# Edits to a minibinder against an N-acetyltransferase domain

The target was an N-acetyltransferase domain-containing protein from Pseudomonadota.

Target sequence: MASVEIREETPLQDDVRALIAELNAFLEPLCPPEFRFCMTAEEMAEPNTTVFVARRNGVAIGCGALLRHDAELAEVKRMYVRATEQGRGVGGAILERIVARAEEEGIAILKLETGDQQPAACKIYERAGFRLCPAFADYPESPYSVFYEKPLARSVAA

Starting binder: SGERLRRLTRIFFRKLGEMIAWISEEAEKAGGSLEKIRELLERFETFLELQKVRFERVIEREKR

Structure prediction before any mutation:
């Protein structure tokens, strides 16, 4: 991925909003509206969330977010890679940046919710050391959701 | 603390607005079908029950 750069960026940009819209459209037939837990770009812009954007030669091709619930728990949200860029390690690279940032901050555990019919996404998380867990935080149990967790090596706290 | 509850409340009202808009649009498409309207009401009820669970979980976490 020599030409792919991953940086922290505001989600309040037209091209990042387009990635979020693509993700929303992808999820729409897989999950009824009452069972969706998607963040808007505005919610992703809140101080408790850091957004990472992957760019190839300046073009936004994927994203993911670190949402902090408290000092111990953070959540991976809004992971997406454009269809034309899938299968090239971009999703894994974004996830690596999110894990690194959470470790840097002393987060004890990362968790996520994903669709039960997304086996490729599940393999990415499992390869990164995530394991299945029960619904967490305010998530209800849902037939459309699976949950994963990854305990982290904590950095030295102050 | 109350920040989790305040955040969930903001999210709830956003999602409620989206769900109401979606139900309204689907009801217009249904053209008076009682069967479809009944389905939409049941899904709205499910949405509300799921939101109730989310609030209950936040409240339980704050008791710890």

All structures and outcomes here are computed predictions, and none has been checked by experiment.

## K15R and W22F

On the binder's first helix, Lys15 hydrogen-bonded to the backbone of target Arg36, and Trp22 rested on target Pro33. Predicted affinity was higher, and this mutant became the template for further edits. Arg15 bonded to the backbone of target Pro33, while binder Phe22 and Met19 lay against that proline. A closer fit around the loop may have helped, though neither edit was isolated.

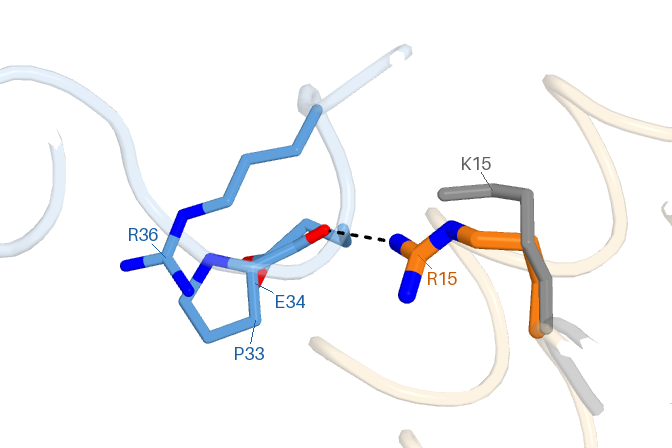
K15R, with the old side chain gray, the new one orange, and target Pro33, Glu34 and Arg36 blue. Here and below, any dashes link polar atoms that lie close in one sampled model; only those that persist from model to model count as bonds in the text.

## R7M and R15Q

In the template's first helix, Arg7 formed a salt bridge with target Glu46, and Arg15 bonded to target Pro33. The pair brought a predicted loss. Met7 still met Glu46 but could not pair with its charge, and Gln15 only grazed the loop. Either missing interaction could be responsible.

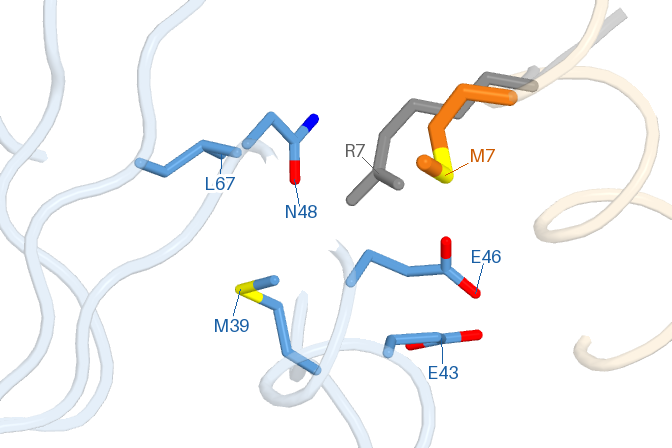
R7M near target Glu43 and Glu46.

## R15Q and F22W

Binder Arg15 and Phe22 both engaged target Pro33. With these edits, predicted affinity was lower. Trp22 kept the proline contact, whereas Gln15 made no backbone bond, suggesting that glutamine was a poor substitute for a long, positive donor.

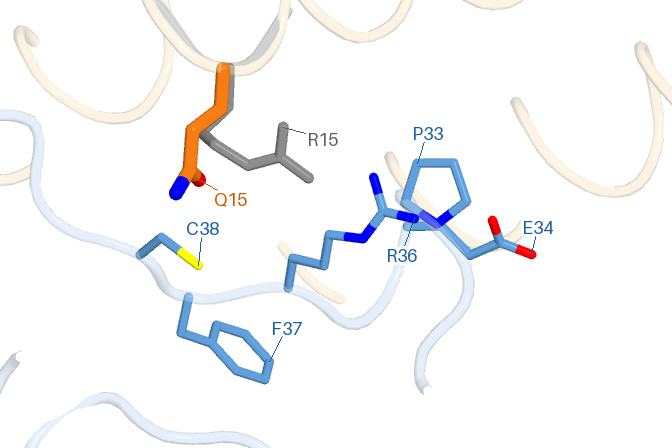
R15Q beside target Pro33, Arg36, Phe37 and Cys38.

## I11R and T46F

Ile11, on the binder's first helix, only brushed target Glu43; Thr46, on the second, leaned on target Phe35. A large predicted loss followed. Arg11 formed salt bridges with target Glu43 and Glu46, and Phe46 still met Phe35. However, binder Arg4 lost its bridge to target Asp70, and binder Arg43 and Val53 lost packing, so the larger side chains may have shifted the binder.

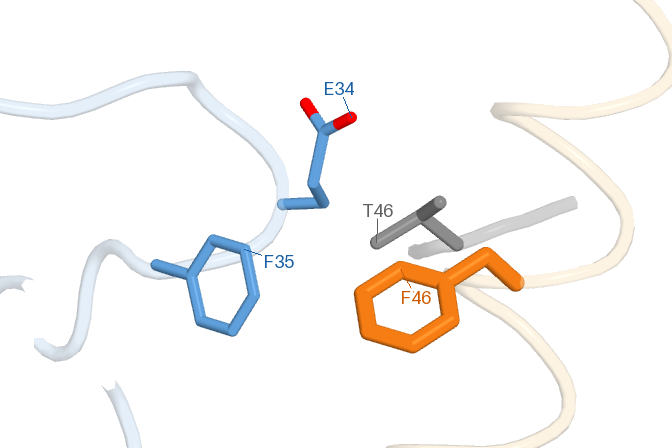
T46F beside target Glu34 and Phe35.

## R15Y

Tyrosine replaced binder Arg15, the donor to target Pro33's backbone. Predicted affinity was far lower, and the mutant could not be placed reliably on the target. A rigid, neutral ring probably could not reproduce arginine's approach to the loop carbonyls.

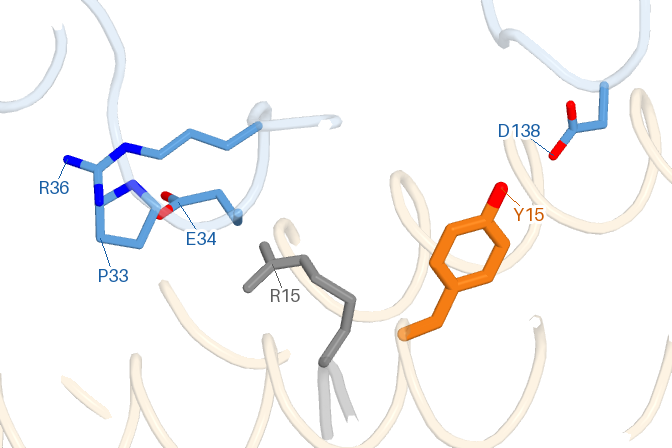
R15Y laid onto the earlier design's pose, near target Pro33, Glu34 and Arg36.

## F22L

Binder Phe22 sat against target Pro33. Changing it to leucine gave a predicted loss. Leu22 still reached the proline, and contacts even appeared elsewhere, so the contacts alone did not explain the result. Aromatic faces often pair well with proline rings, which may be what leucine lacked.

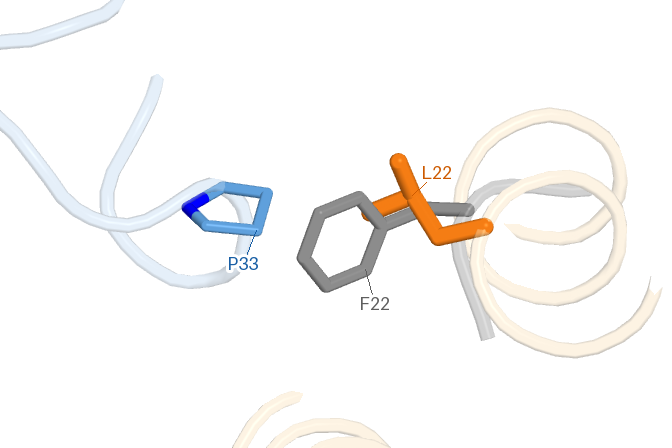
F22L against target Pro33.

## R14N and R61L

First-helix Arg14 bridged to target Glu43, touched Thr40 and bonded to the Cys38 backbone; second-helix Arg61 bridged to target Asp70. This mutant had lower predicted affinity. Asn14 kept only a hydrogen bond to Glu43, and Leu61 settled on target Ala137. Binder Arg15 left target Pro33 for Cys38 and Glu43, perhaps filling the vacancy at the expense of its own site.

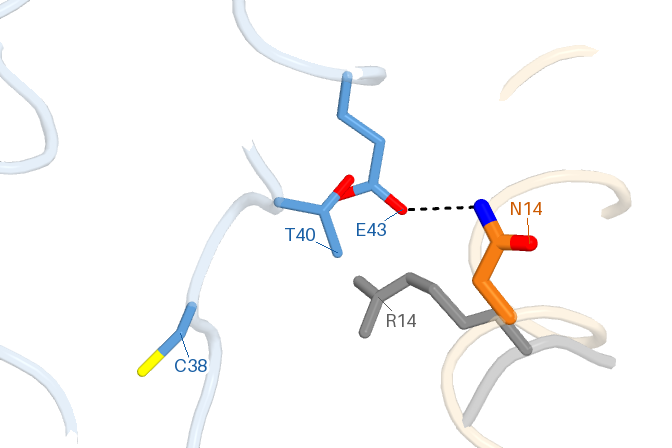
R14N among target Cys38, Thr40 and Glu43.

## L50F

Leu50, on the binder's second helix, lay against target Phe35 and Pro140. The edit produced a predicted gain and was carried forward. Phe50 retained those partners and added target Phe37 and Ser142, probably because the larger ring better filled this mostly nonpolar patch.

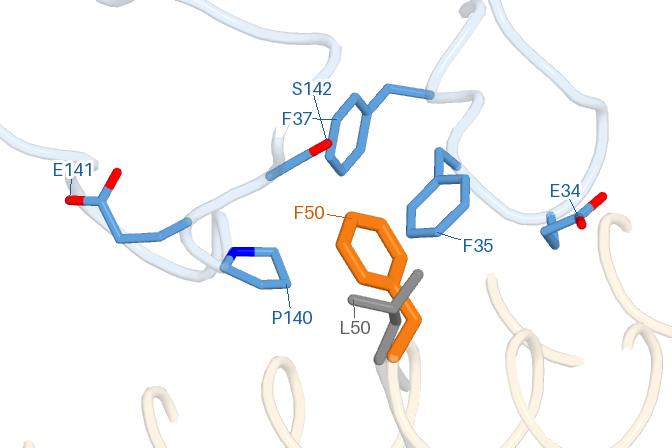
L50F among target Phe35, Phe37, Pro140 and Ser142.

## L8H and R15E

In the new template, first-helix Leu8 touched target Asp138, and Arg15 bonded to the backbone of target Pro33 and Arg36. Predicted affinity fell sharply. His8 stayed on Asp138, but Glu15 scarcely reached Arg36. A carboxylate cannot donate hydrogen bonds to carbonyls, a likely cost, although His8 may also have contributed.

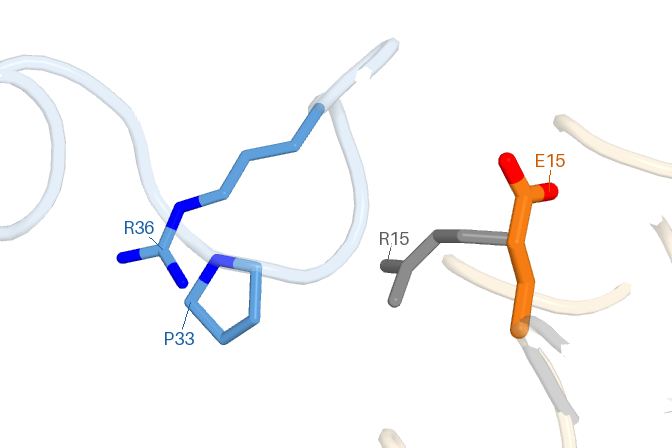
R15E near target Pro33 and Arg36.

## R43H

Arg43, on the binder's second helix, lay along target Glu34 and formed a salt bridge with it. The predicted loss was large. His43 still touched and hydrogen-bonded to Glu34, which suggests that the missing ingredient was arginine's positive charge.

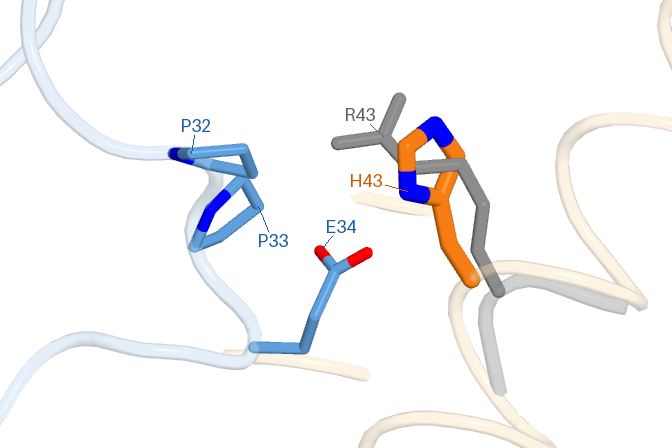
R43H beside target Pro32, Pro33 and Glu34.

## M19Y and L41A

First-helix Met19 covered target Pro33 and Glu34, while second-helix Leu41 had no lasting contact with the target. Predicted affinity was essentially unchanged, and the template stayed. Tyr19 preserved the packing and added a hydrogen bond to Glu34; Ala41 remained off the interface. Either the bond was worth little or the alanine offset it.

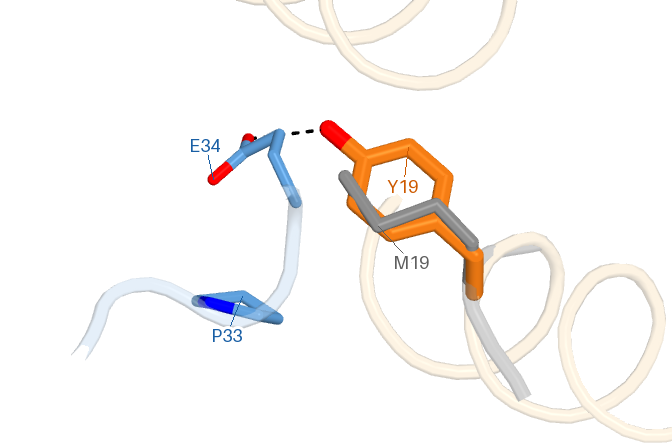
M19Y against target Pro33 and Glu34.

## I11K and R57M

Binder Ile11 skimmed target Glu43, and second-helix Arg57 bonded to the backbone of target Ala135, Ala137 and Tyr139. The prediction hardly moved, and neither edit was kept. Lys11 rested on Glu43, Met57 lay along target Asp138, Tyr139 and Pro140, and binder Arg54 gained a bond to the Asp138 backbone. These contacts may have compensated for the lost hydrogen bonds.

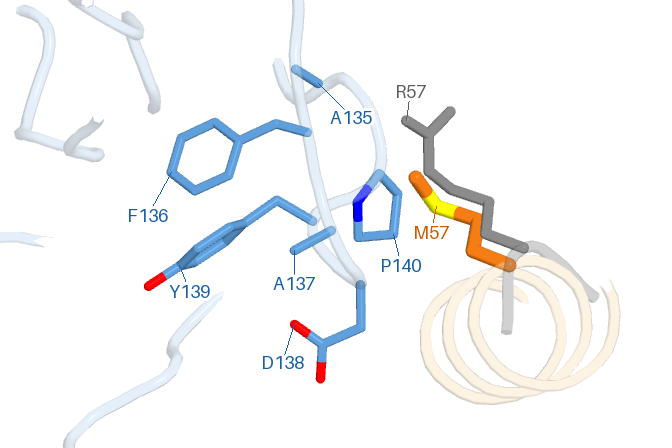
R57M along the target loop from Ala135 to Pro140.

## R54I

Second-helix Arg54 touched target Phe37 and Pro140 and formed a salt bridge with target Asp138. Isoleucine left predicted affinity far lower. Ile54 reached only Pro140, binder Arg61 switched from target Asp70 to Asp138, and binder Arg15 lost its bond to target Pro33. The site appeared to need both length and charge.

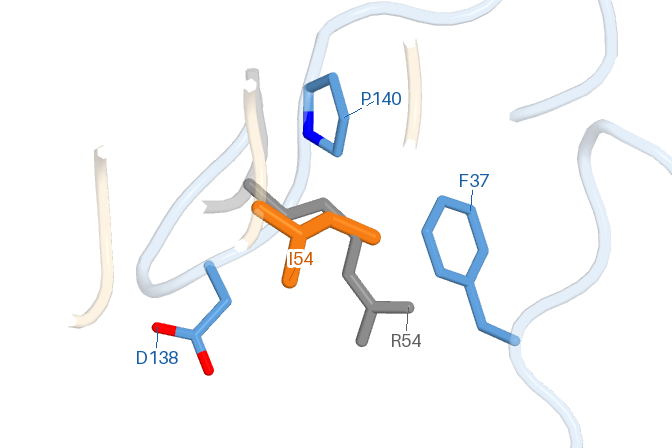
R54I among target Phe37, Asp138 and Pro140.

## R15D and F22W

Binder Arg15 held the backbone of target Pro33 and Arg36, with binder Phe22 against the proline. The result was a large predicted loss, with no dependable model of the complex. As with glutamate, an acid at position 15 was probably ill suited to the carbonyls, though its effect was not separated from that of Trp22.

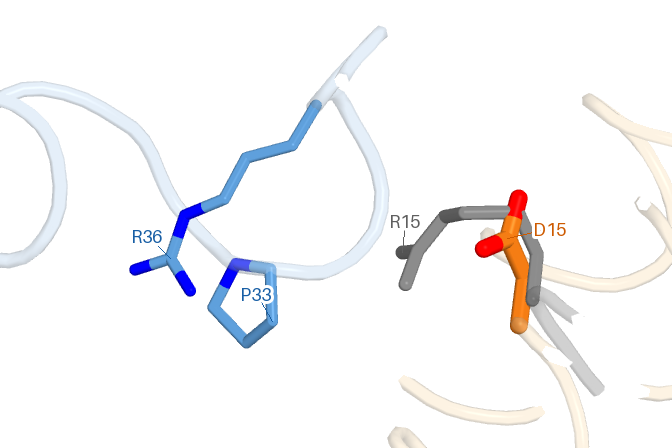
R15D near target Pro33 and Arg36.

## F50V and R54H

Binder Phe50 and Arg54 shared target Phe37 and Pro140, and the arginine also paired with target Asp138. Predicted affinity dropped steeply. The binder's placement was too uncertain to assign contacts, but shortening both residues plausibly removed packing and charge pairing together.

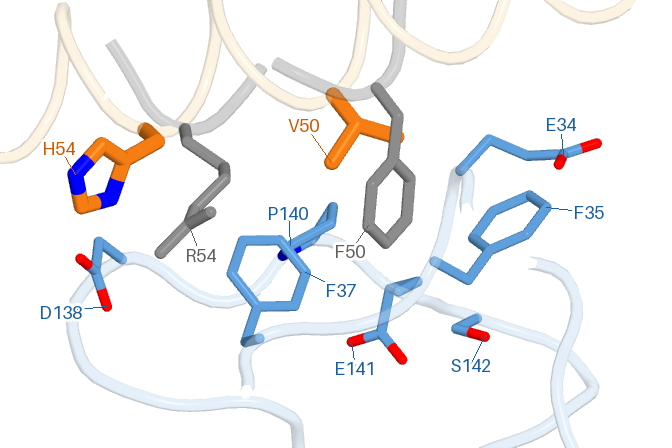
F50V and R54H near target Phe35, Phe37, Asp138 and Pro140.

## R10M and T46F

First-helix Arg10 bridged to target Glu46, and binder Thr46 touched target Phe35. This mutant showed a predicted loss. Met10 made no persistent contact, while Phe46 spread over target Glu34 and Phe35. The missing bridge may explain it, but both mutants containing T46F fared poorly, so the ring was also suspect.

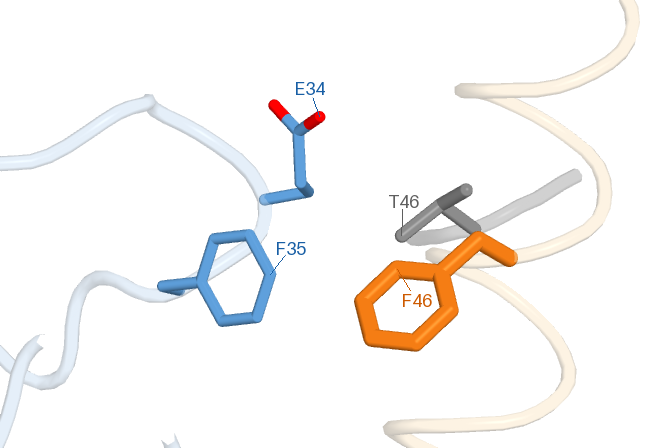
T46F against target Glu34 and Phe35.

## R14T

Binder Arg14 engaged target Cys38, Thr40 and Glu43. Predicted affinity was lower with threonine. Thr14 made only glancing contact with Thr40 and Glu43, and binder Arg15 lost its bond to target Pro33. Like asparagine, threonine seemingly lacked the reach and charge for this site.

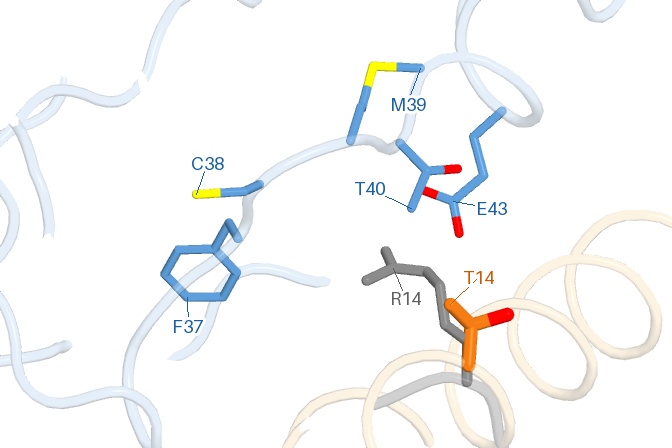
R14T near target Cys38, Thr40 and Glu43.

## F50L and V53L

Binder Phe50 spanned target Phe35, Phe37, Pro140 and Ser142; Val53, a helical turn away, touched Pro140. The edits led to a predicted loss. Leu50 gave up Phe37 and Ser142, and Leu53 found no new partner, consistent with the earlier advantage of a ring at position 50.

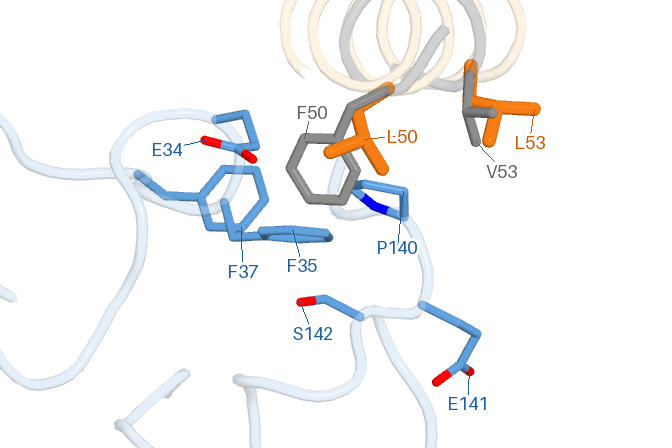
F50L and V53L near target Phe35, Phe37, Pro140 and Ser142.

## M19Y and R61L

Binder Met19 lay on target Pro33 and Glu34, and binder Arg61 paired with target Asp70. Predicted affinity was higher, and both edits were kept. Tyr19 added a hydrogen bond to Glu34, which binder Thr46 now also touched, and Leu61 traded the salt bridge for packing on target Ala137. These changes may have worked together, but neither edit was tested alone.

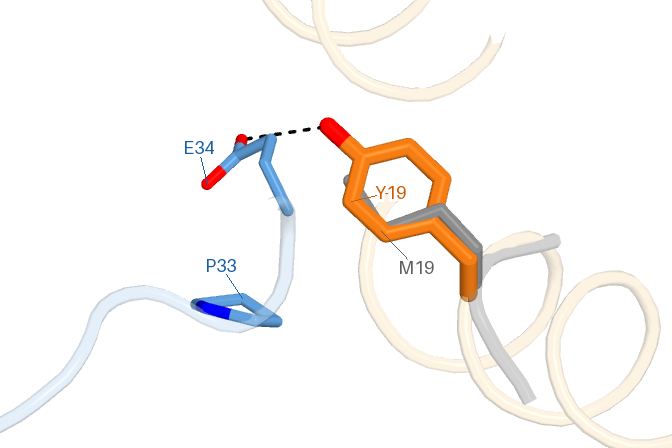
M19Y beside target Pro33 and Glu34.

## The design with K15R, M19Y, W22F, L50F and R61L

That last mutant was the best overall, with a confidently modelled interface and far higher predicted affinity than the starting binder.

Final binder: SGERLRRLTRIFFRRLGEYIAFISEEAEKAGGSLEKIRELLERFETFLEFQKVRFERVIELEKR

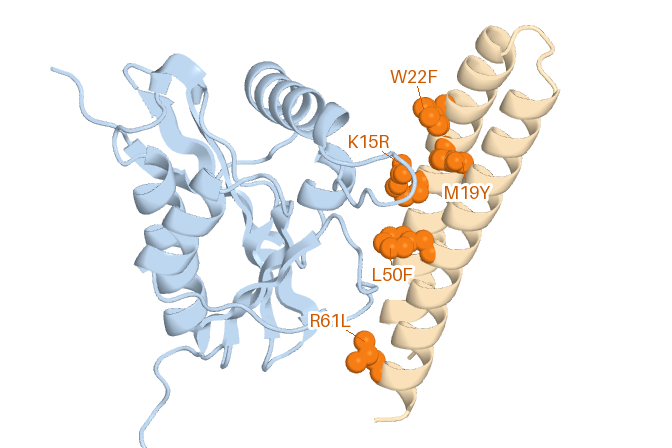
The final complex, with the target pale blue, the binder pale orange and the changed side chains as orange spheres.

## What the target wants from a binder

The predictions favored aromatic side chains against the target's loops: binder Phe50 on target Phe35, Phe37 and Pro140, and binder Phe22 on target Pro33. Binder Tyr19 and Leu61 were favored as a pair.

They also favored arginine at binder positions 14, 43 and 54, facing target Glu43, Glu34 and Asp138 respectively, and at position 15, donating to the backbone of target Pro33 and Arg36. Support for binder Arg7 and Arg10, opposite target Glu46, came only from paired edits, and position 57 tolerated methionine alongside I11K.

The predictions argued against acidic or neutral replacements for binder Arg15, shorter side chains at 14, 43 and 54, and leucine at 22 or 50. Phenylalanine at 46 was doubtful, although it was never tried alone.